Substitutions in a minibinder against a Methylobacter DUF1499 protein

The target was the DUF1499 domain-containing protein from Methylobacter sp.

Target sequence: MTILSGESQAGDNPGLLPTCPDTPNCVSSQAPDSSHFVAPFRLKVPSSQGWESFMRILASQPGTKISRFSANALHAEAVSRVFRFVDDIDAVLDEAAGVIHIRSASRLGYSDFGVNRKRVEQLRLQLQQQHIIV

Starting binder, 68 residues: QKIDADELIEELIKRFRPSKANEAMFEFLIERLRRRLEAGELEDATREEIIAEFKYYVDALNKDDEDD

Predicted structure:
């Protein structure tokens, strides 16, 4: 049985994340430039297991809610408690390559204080600790 | 949790003095915090929690500066 309530709209363009704008408030594992680039998560478990574990870990982050998801894509929002900044998180599973691509971007109109990169790297450490990724 | 906005903000400015390159972003954080404190929007947060999130953003800002 497919999870129907959270499956809409995610994966309309499978394998591709939204591009980063020119502003320094976005990181993406599919960005062609070093200022926006962050390494993808390389799975060391079967892809469907890795994807489910990734979604669980992401949803456990403070102020973070997955608003749409499917078997291979998701969208989430992270809202900080004190400042109420809203950051958009998008991820897609590339099953053939065994990687999860991620994008973390602020809605604030320019610099994000570096927090989107920090968020991705903190997720990386947690996924590594849980033996989900390399 | 009766947090004096002026007192807390003066403490944050003293403790987290920004570099010249980060001054505008630091002032943005301070002003946003002041507005929320004065509007009573942080009554469920402790002083320590507010300082910790402020530090989180300042540390991220300083880390980003180091990478350049």
């Amino acid at each position: 049985m497919t999870i129907l309530s959270g499956e809409s709209q995610a994966g309309d363009n499978p394998g591709l994340l939204p591009t980063c704008p020119d502003t320094p408030n976005c990181v993406s594992s599919q960005a062609p430039d070093s200022s926006h680039f962050v390494a993808p998560f390389r799975l060391k478990v079967p892809s469907s297991q890795g994807w489910e574990s990734f979604m669980r870990i992401l949803a456990s982050q403070p102020g973070t809610k997955i608003s749409r998801f499917s078997a291979n894509a998701l969208h989430a929002e992270a809202v900080s408690r004190v400042f109420r900044f809203v950051d958009d998180i998008d991820a897609v599973l590339d099953e053939a390559a065994g990687v999860i691509h991620i994008r973390s971007a602020s809605r604030l109109g320019y610099s994000d204080f570096g927090v989107n990169r920090k968020r991705v790297e903190q997720l990386r450490l947690q996924l590594q600790q849980q033996h989900i990724i390399v | 949790q009766k947090i004096d906005a002026d007192e807390l903000i003066e403490e944050l400015i003293k403790r987290f003095r920004p570099s010249k390159a980060n001054e505008a972003m630091f002032e943005f954080l301070i002003e946003r915090l002041r507005r929320r404190l004065e509007a009573g929007e942080l009554e469920d947060a402790t002083r320590e929690e507010i300082i910790a999130e402020f530090k989180y953003y300042v540390d991220a800002l300083n880390k980003d500066d180091e990478d350049d």

All structures and binding outcomes here were computed, with each verdict drawn from a modelled interface and none from measurement.

1. The first step was K63E, in the binder's third helix, and its predicted effect was positive. The lysine had made no lasting contact with the target, whereas the glutamate formed a salt bridge with target K118. Putting an opposite charge near that lysine probably accounted for the gain, even though binder R32 lost its hydrogen bond to the backbone of target R84. This design became the current lead.

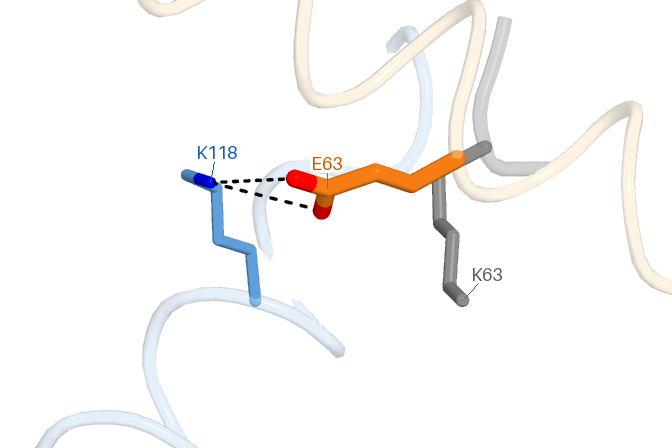
K63E beside target K118, with the old side chain in gray, the new one in orange and target residues in blue. Here and below, any dashes link polar atoms that lie close in one sampled model; the text follows the consensus of the predictions, so the two can differ.

2. I50E, also in helix 3, had a negative predicted effect. The isoleucine had rested against V82 in a target loop, and the glutamate only grazed it. A carboxylate is a poor partner for valine, so the lost hydrophobic contact was the likely cost. Binder E49 gained some contact with target R81, but the current lead stayed.

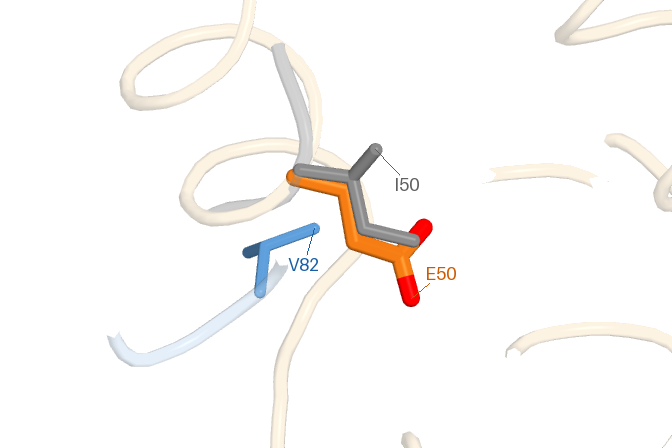
I50E and target V82.

3. For L29F+Y56L+A60M, the predicted effect was strongly negative. In helix 2, F29 kept the leucine's contacts with target F83 and F85 but lost F113. In helix 3, L56 gave up the tyrosine's contacts with target V115 and K118 and its hydrogen bond to Q122, while M60 met V115 and K118 as alanine had. Binder F28 and Y57 also left target F113, and L61 lost its backbone hydrogen bond there. This suggested a broad loosening around F113, which could not be assigned to any one substitution.

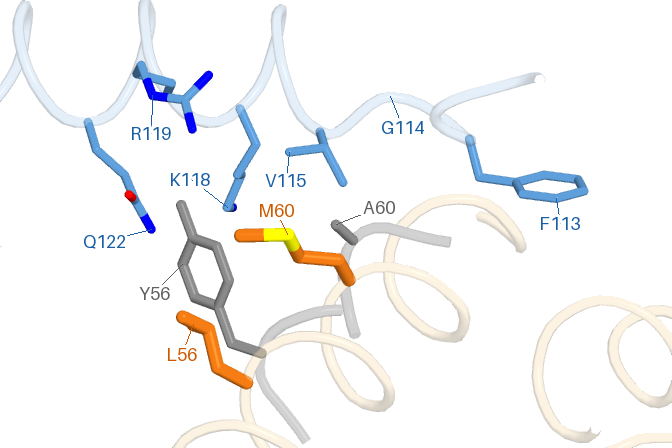
A60M and Y56L with target F113, G114, V115, K118, R119 and Q122.

4. E53D+E63D shortened two acidic side chains in helix 3, with a negative predicted effect. Binder E53 had lain along the target loop, hydrogen bonding to S80 and to the backbone of R81, V82 and F83; aspartate reached only V82. D63 brushed target K118 without forming the salt bridge. The charges were unchanged, so the problem was probably reach, at either site or both.

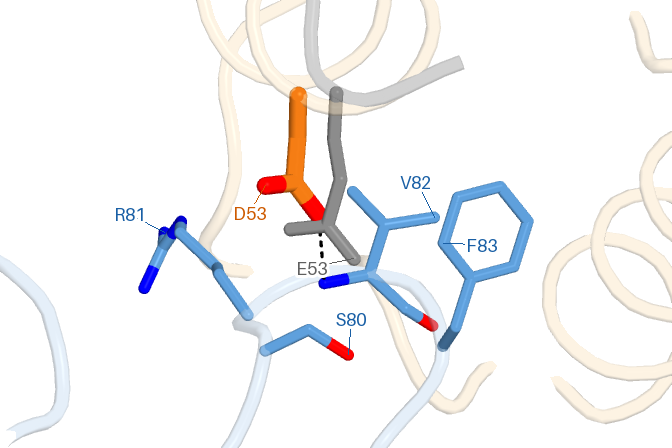
E53D with target S80, R81, V82 and F83.

5. The predicted effect of E53D+Y57W was severely negative. This variant could not be placed reliably on the target, so there were no new contacts to interpret. In the current lead, binder Y57 sat a helical turn from E53, among target S80, F83, F85, F113 and V115. A bulkier ring may have crowded that site while the shorter acid weakened the hold on the loop, but their shares were unknown.

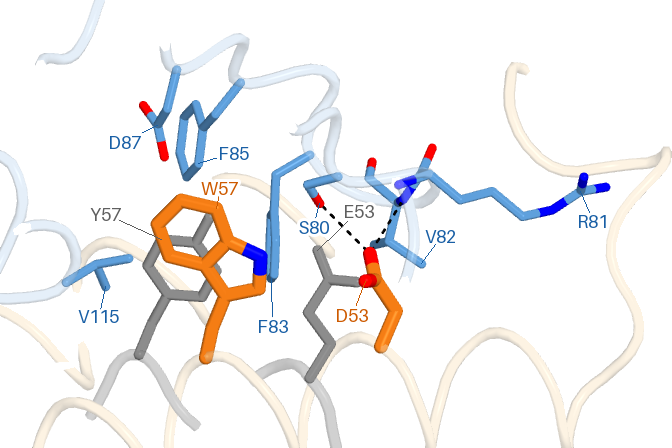
Y57W and E53D with target S80, R81, V82, F83, F85, D87 and V115.

6. With R36M+L61M, the predicted effect was positive. In helix 2, R36 had hydrogen bonded to the backbone of target R81 and V82, but had also held its positive charge close to target R84. Methionine lay against F83 and R84 instead. In helix 3, M61 kept the leucine's contact and backbone hydrogen bond with target F113. Binder L33 now reached target F83, and the backbone of binder E41 bonded to R84. Less repulsion and better burial of F83 were plausible reasons, although neither substitution was tested alone. Both were carried into the current lead.

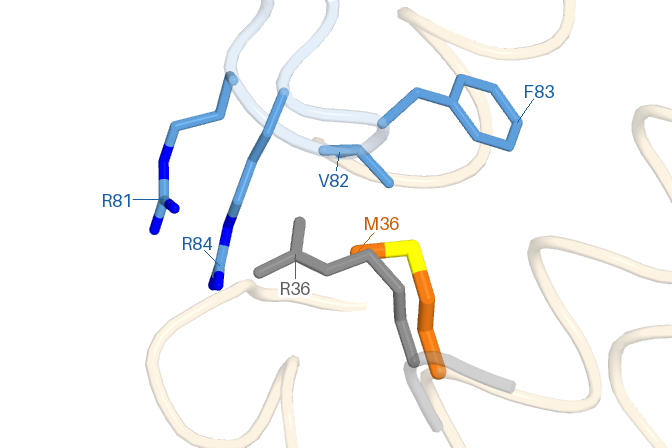
R36M with target R81, V82, F83 and R84.

7. L29N+R32V, both in helix 2, gave a large negative predicted effect. No trustworthy binding arrangement emerged. Binder L29 had touched target F83, F85 and F113, while R32 had lain across F83 and F85 and hydrogen bonded to the F83 backbone. Polar asparagine would be expected to suit these rings poorly, and valine has neither arginine's length nor its side-chain donors. Either could have undone the interface.

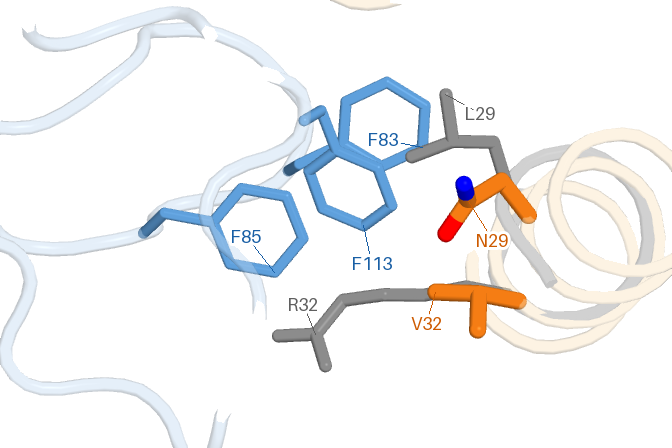
L29N and R32V with target F83, F85 and F113, the variant overlaid on the earlier design's pose.

8. M25D, in helix 2, was about neutral in its predicted effect. Like the methionine, the aspartate touched target F113, and it added a hydrogen bond to S111; binder D64 also settled against target G114. These gains may simply have balanced the cost of bringing a charge near an aromatic ring. The current lead kept its methionine.

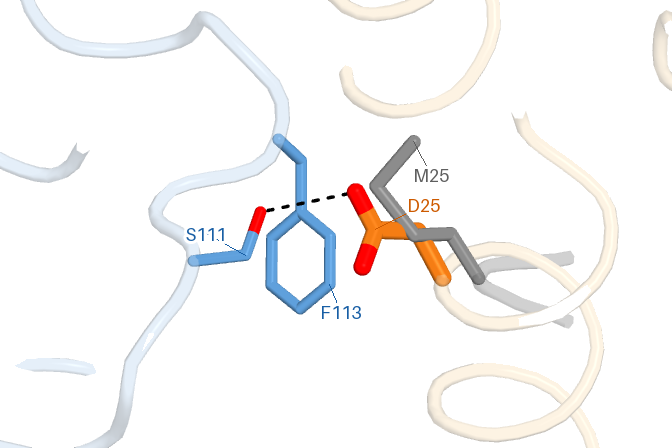
M25D with target S111 and F113.

9. At A60E, in helix 3, the predicted effect was negative. The small alanine had fitted against target G114, V115 and K118. Glutamate touched F113, V115 and K118, but made no salt bridge with the lysine, and binder Y56 lost its hydrogen bond to target Q122. Partly burying an unpaired charge probably cost more than was returned by a new contact between binder F28 and target L108.

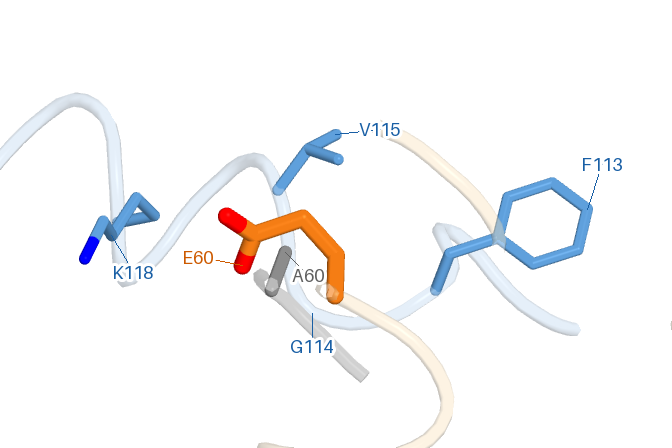
A60E with target F113, G114, V115 and K118.

10. E53Q+D64P, both in helix 3, also came out negative in predicted effect. Glutamine still lay along the target loop and bonded to the backbone of V82 and F83, but lost the hydrogen bonds to S80 and the R81 backbone. A carboxylate, with both oxygens accepting, seemed better suited to that run of donors. However, proline also gave up D64's faint contacts with target F113, G114 and R117 and may have disturbed the helix, so the cause remained uncertain.

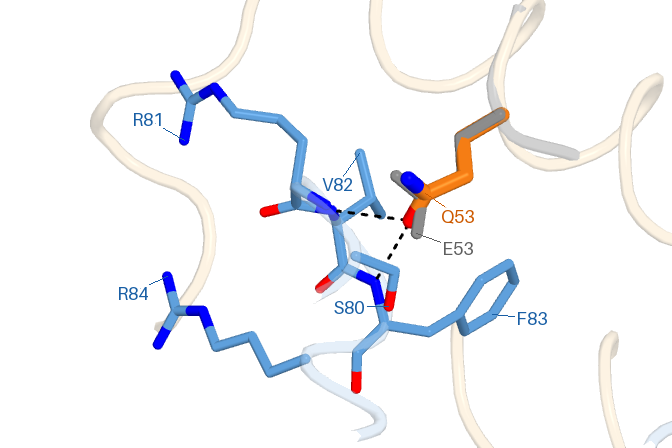
E53Q with target S80, R81, V82, F83 and R84.

11. Y56F removed a hydroxyl from helix 3, and the predicted effect was negative. The ring stayed against target V115 and K118 but could no longer hydrogen bond to Q122. Binder A60 also drew away from target G114 and K118, and binder E41 lost its backbone bond to target R84. The cost may have come from this wider loosening as much as from the missing bond to Q122.

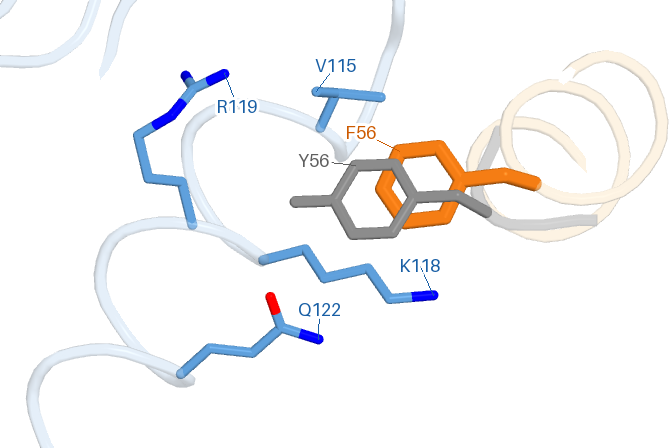
Y56F with target V115, K118, R119 and Q122.

12. E41D, in the loop between binder helices 2 and 3, had no appreciable predicted effect. Both residues hydrogen bonded to target R84 through their own backbone, which probably explained why side-chain length mattered so little. The current lead was unchanged.

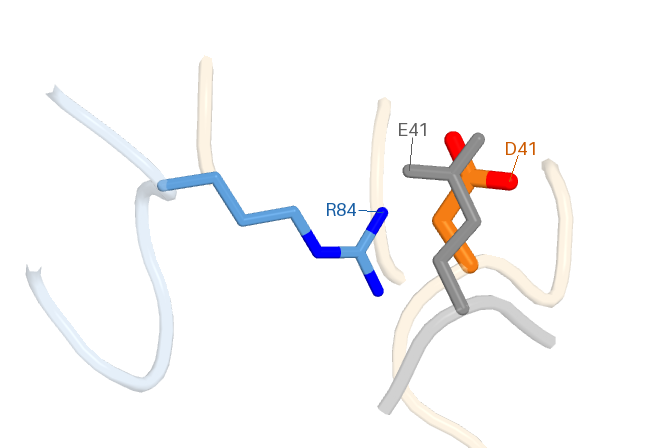
E41D and target R84.

13. A negative predicted effect followed D44S+Y57V+D64H. In the binder loop, S44 kept the backbone hydrogen bond to target R81 but lost the aspartate's salt bridge. V57 still touched target F83, F113 and V115, but fell short of S80 and F85, while H64 came to rest on G114. Binder L29 lost contact with target F85, as did binder E53 with R81. An underfilled aromatic site and a lost ion pair could both have contributed.

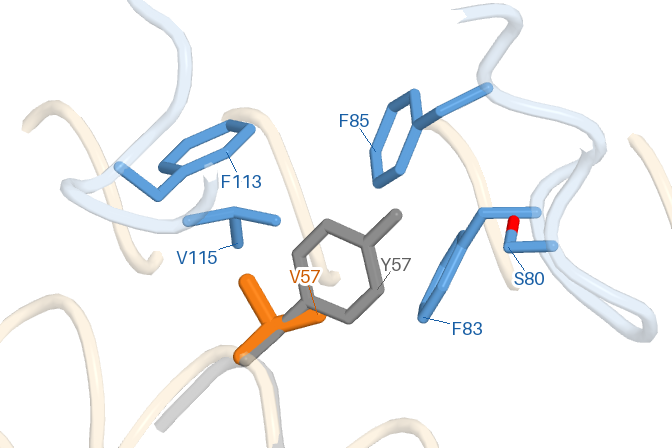
Y57V with target S80, F83, F85, F113 and V115.

14. M25D+F28S+A45F had a positive predicted effect. D25 again hydrogen bonded to target S111 and touched F113. Further along helix 2, S28 only skimmed F113, where phenylalanine had met both F85 and F113. In the binder loop, A45 had hardly reached target R81, whereas F45 lay against R81 and V82. Binder Y57 gained a hydrogen bond to target S80, while binder E41 and D44 lost their backbone bonds to the target and I50 left V82. Since M25D alone had been neutral, the ring covering R81 and V82 was an attractive but unproven explanation. All three substitutions entered the current lead.

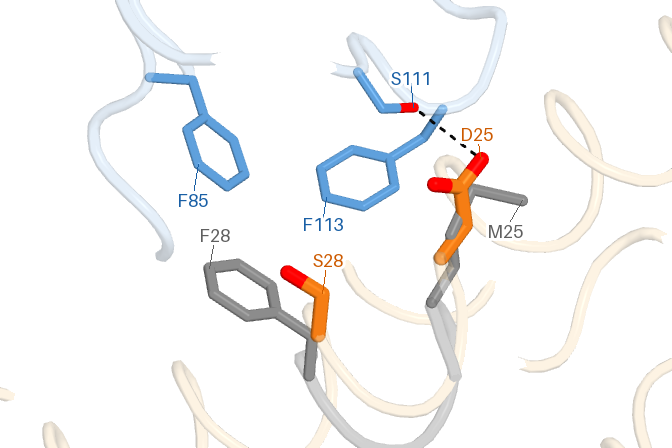
M25D and F28S with target F85, S111 and F113.

15. Y57F left predicted binding essentially unchanged. Phenylalanine kept the contacts with target S80, F83, F85, F113 and V115, losing the hydrogen bond to S80; binder Y56 also lost its bond to target Q122. The ring therefore seemed to be what mattered at position 57, consistent with the poorer valine and tryptophan variants, although those carried other substitutions. The current lead kept tyrosine.

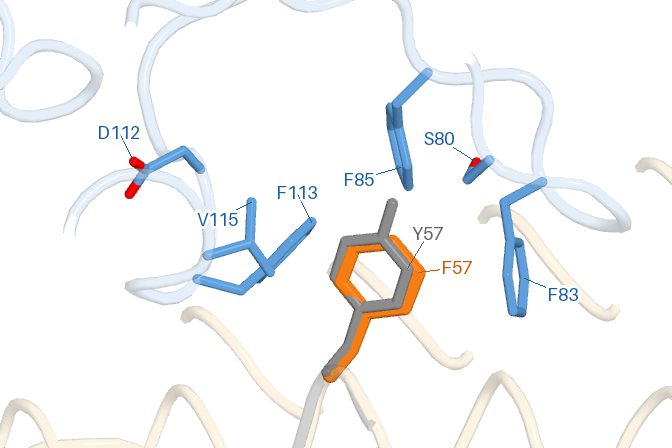
Y57F with target S80, D112, F83, F85, F113 and V115.

16. S28F restored the original residue, and the predicted effect was negligible. The ring regained firm contact with target F113, but binder F54 lost target F83 and binder Y56 lost its hydrogen bond to target Q122. Serine stayed in the current lead. With position 28 apparently indifferent and M25D neutral alone, A45F became the likeliest source of the gain in step 14, though it was never tried by itself.

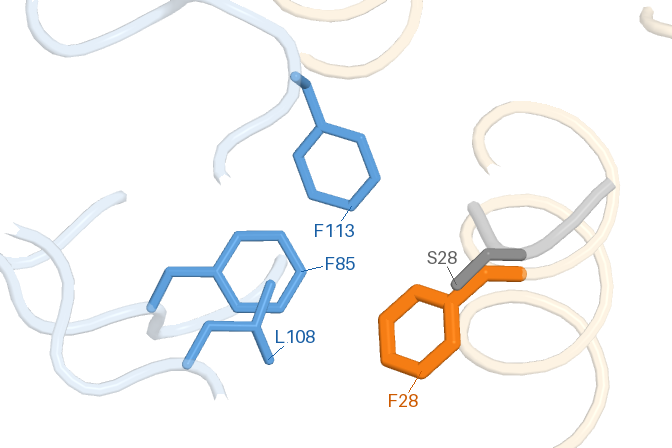
S28F with target F85, L108 and F113.

The best design was the one from step 14, carrying M25D+F28S+R36M+A45F+L61M+K63E. Its interface was modelled with confidence, and its predicted binding was far better than that of the starting design.

Final binder: QKIDADELIEELIKRFRPSKANEADFESLIERLRRMLEAGELEDFTREEIIAEFKYYVDAMNEDDEDD

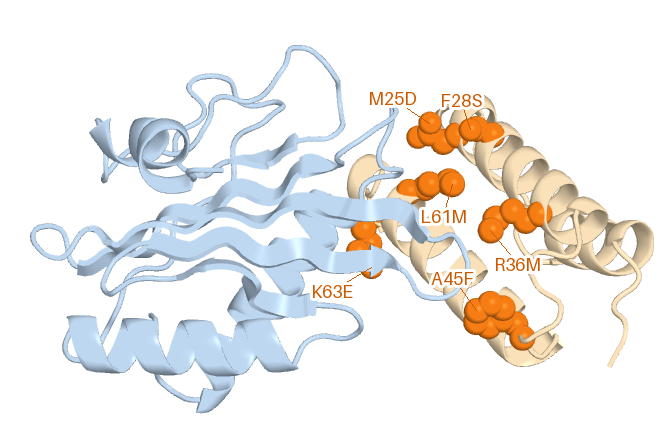
The final complex, with the target in pale blue, the binder in pale orange and side chains that differ from the start as orange spheres.

Taken together, the predictions favored hydrophobic cover for target F83, F85 and F113. Binder L29 and a tyrosine or phenylalanine at 57 touched all three, supported by L33, M36, F54, M61 and the long side chain of R32. At the target's S80 to F83 segment, they favored glutamate at binder position 53, with the length and acceptors to engage serine and backbone together. Nonpolar side chains suited target V82, which binder L42 and F45 covered in the final model.

Around this core, the models favored acids able to reach the target's basic residues: binder E63 to K118, the best-isolated gain, along with E49 to R81 and D64 to R117. Against the target helix bearing V115 and K118, they preferred a small alanine at binder position 60 and tyrosine at 56, although the latter's bond to Q122 could be lost without penalty. Binder positions 25, 28 and 41 tolerated the alternatives tried.

The predictions argued against acids at binder positions 50 and 60, where they faced nonpolar surface without a partner. More tentatively, because the evidence came from combined substitutions, they disfavored a positive charge beside target R84, shorter acids at binder positions 53 and 63, a much smaller or larger residue at 57, and loss of the L29 and R32 pair over the target's aromatic rings.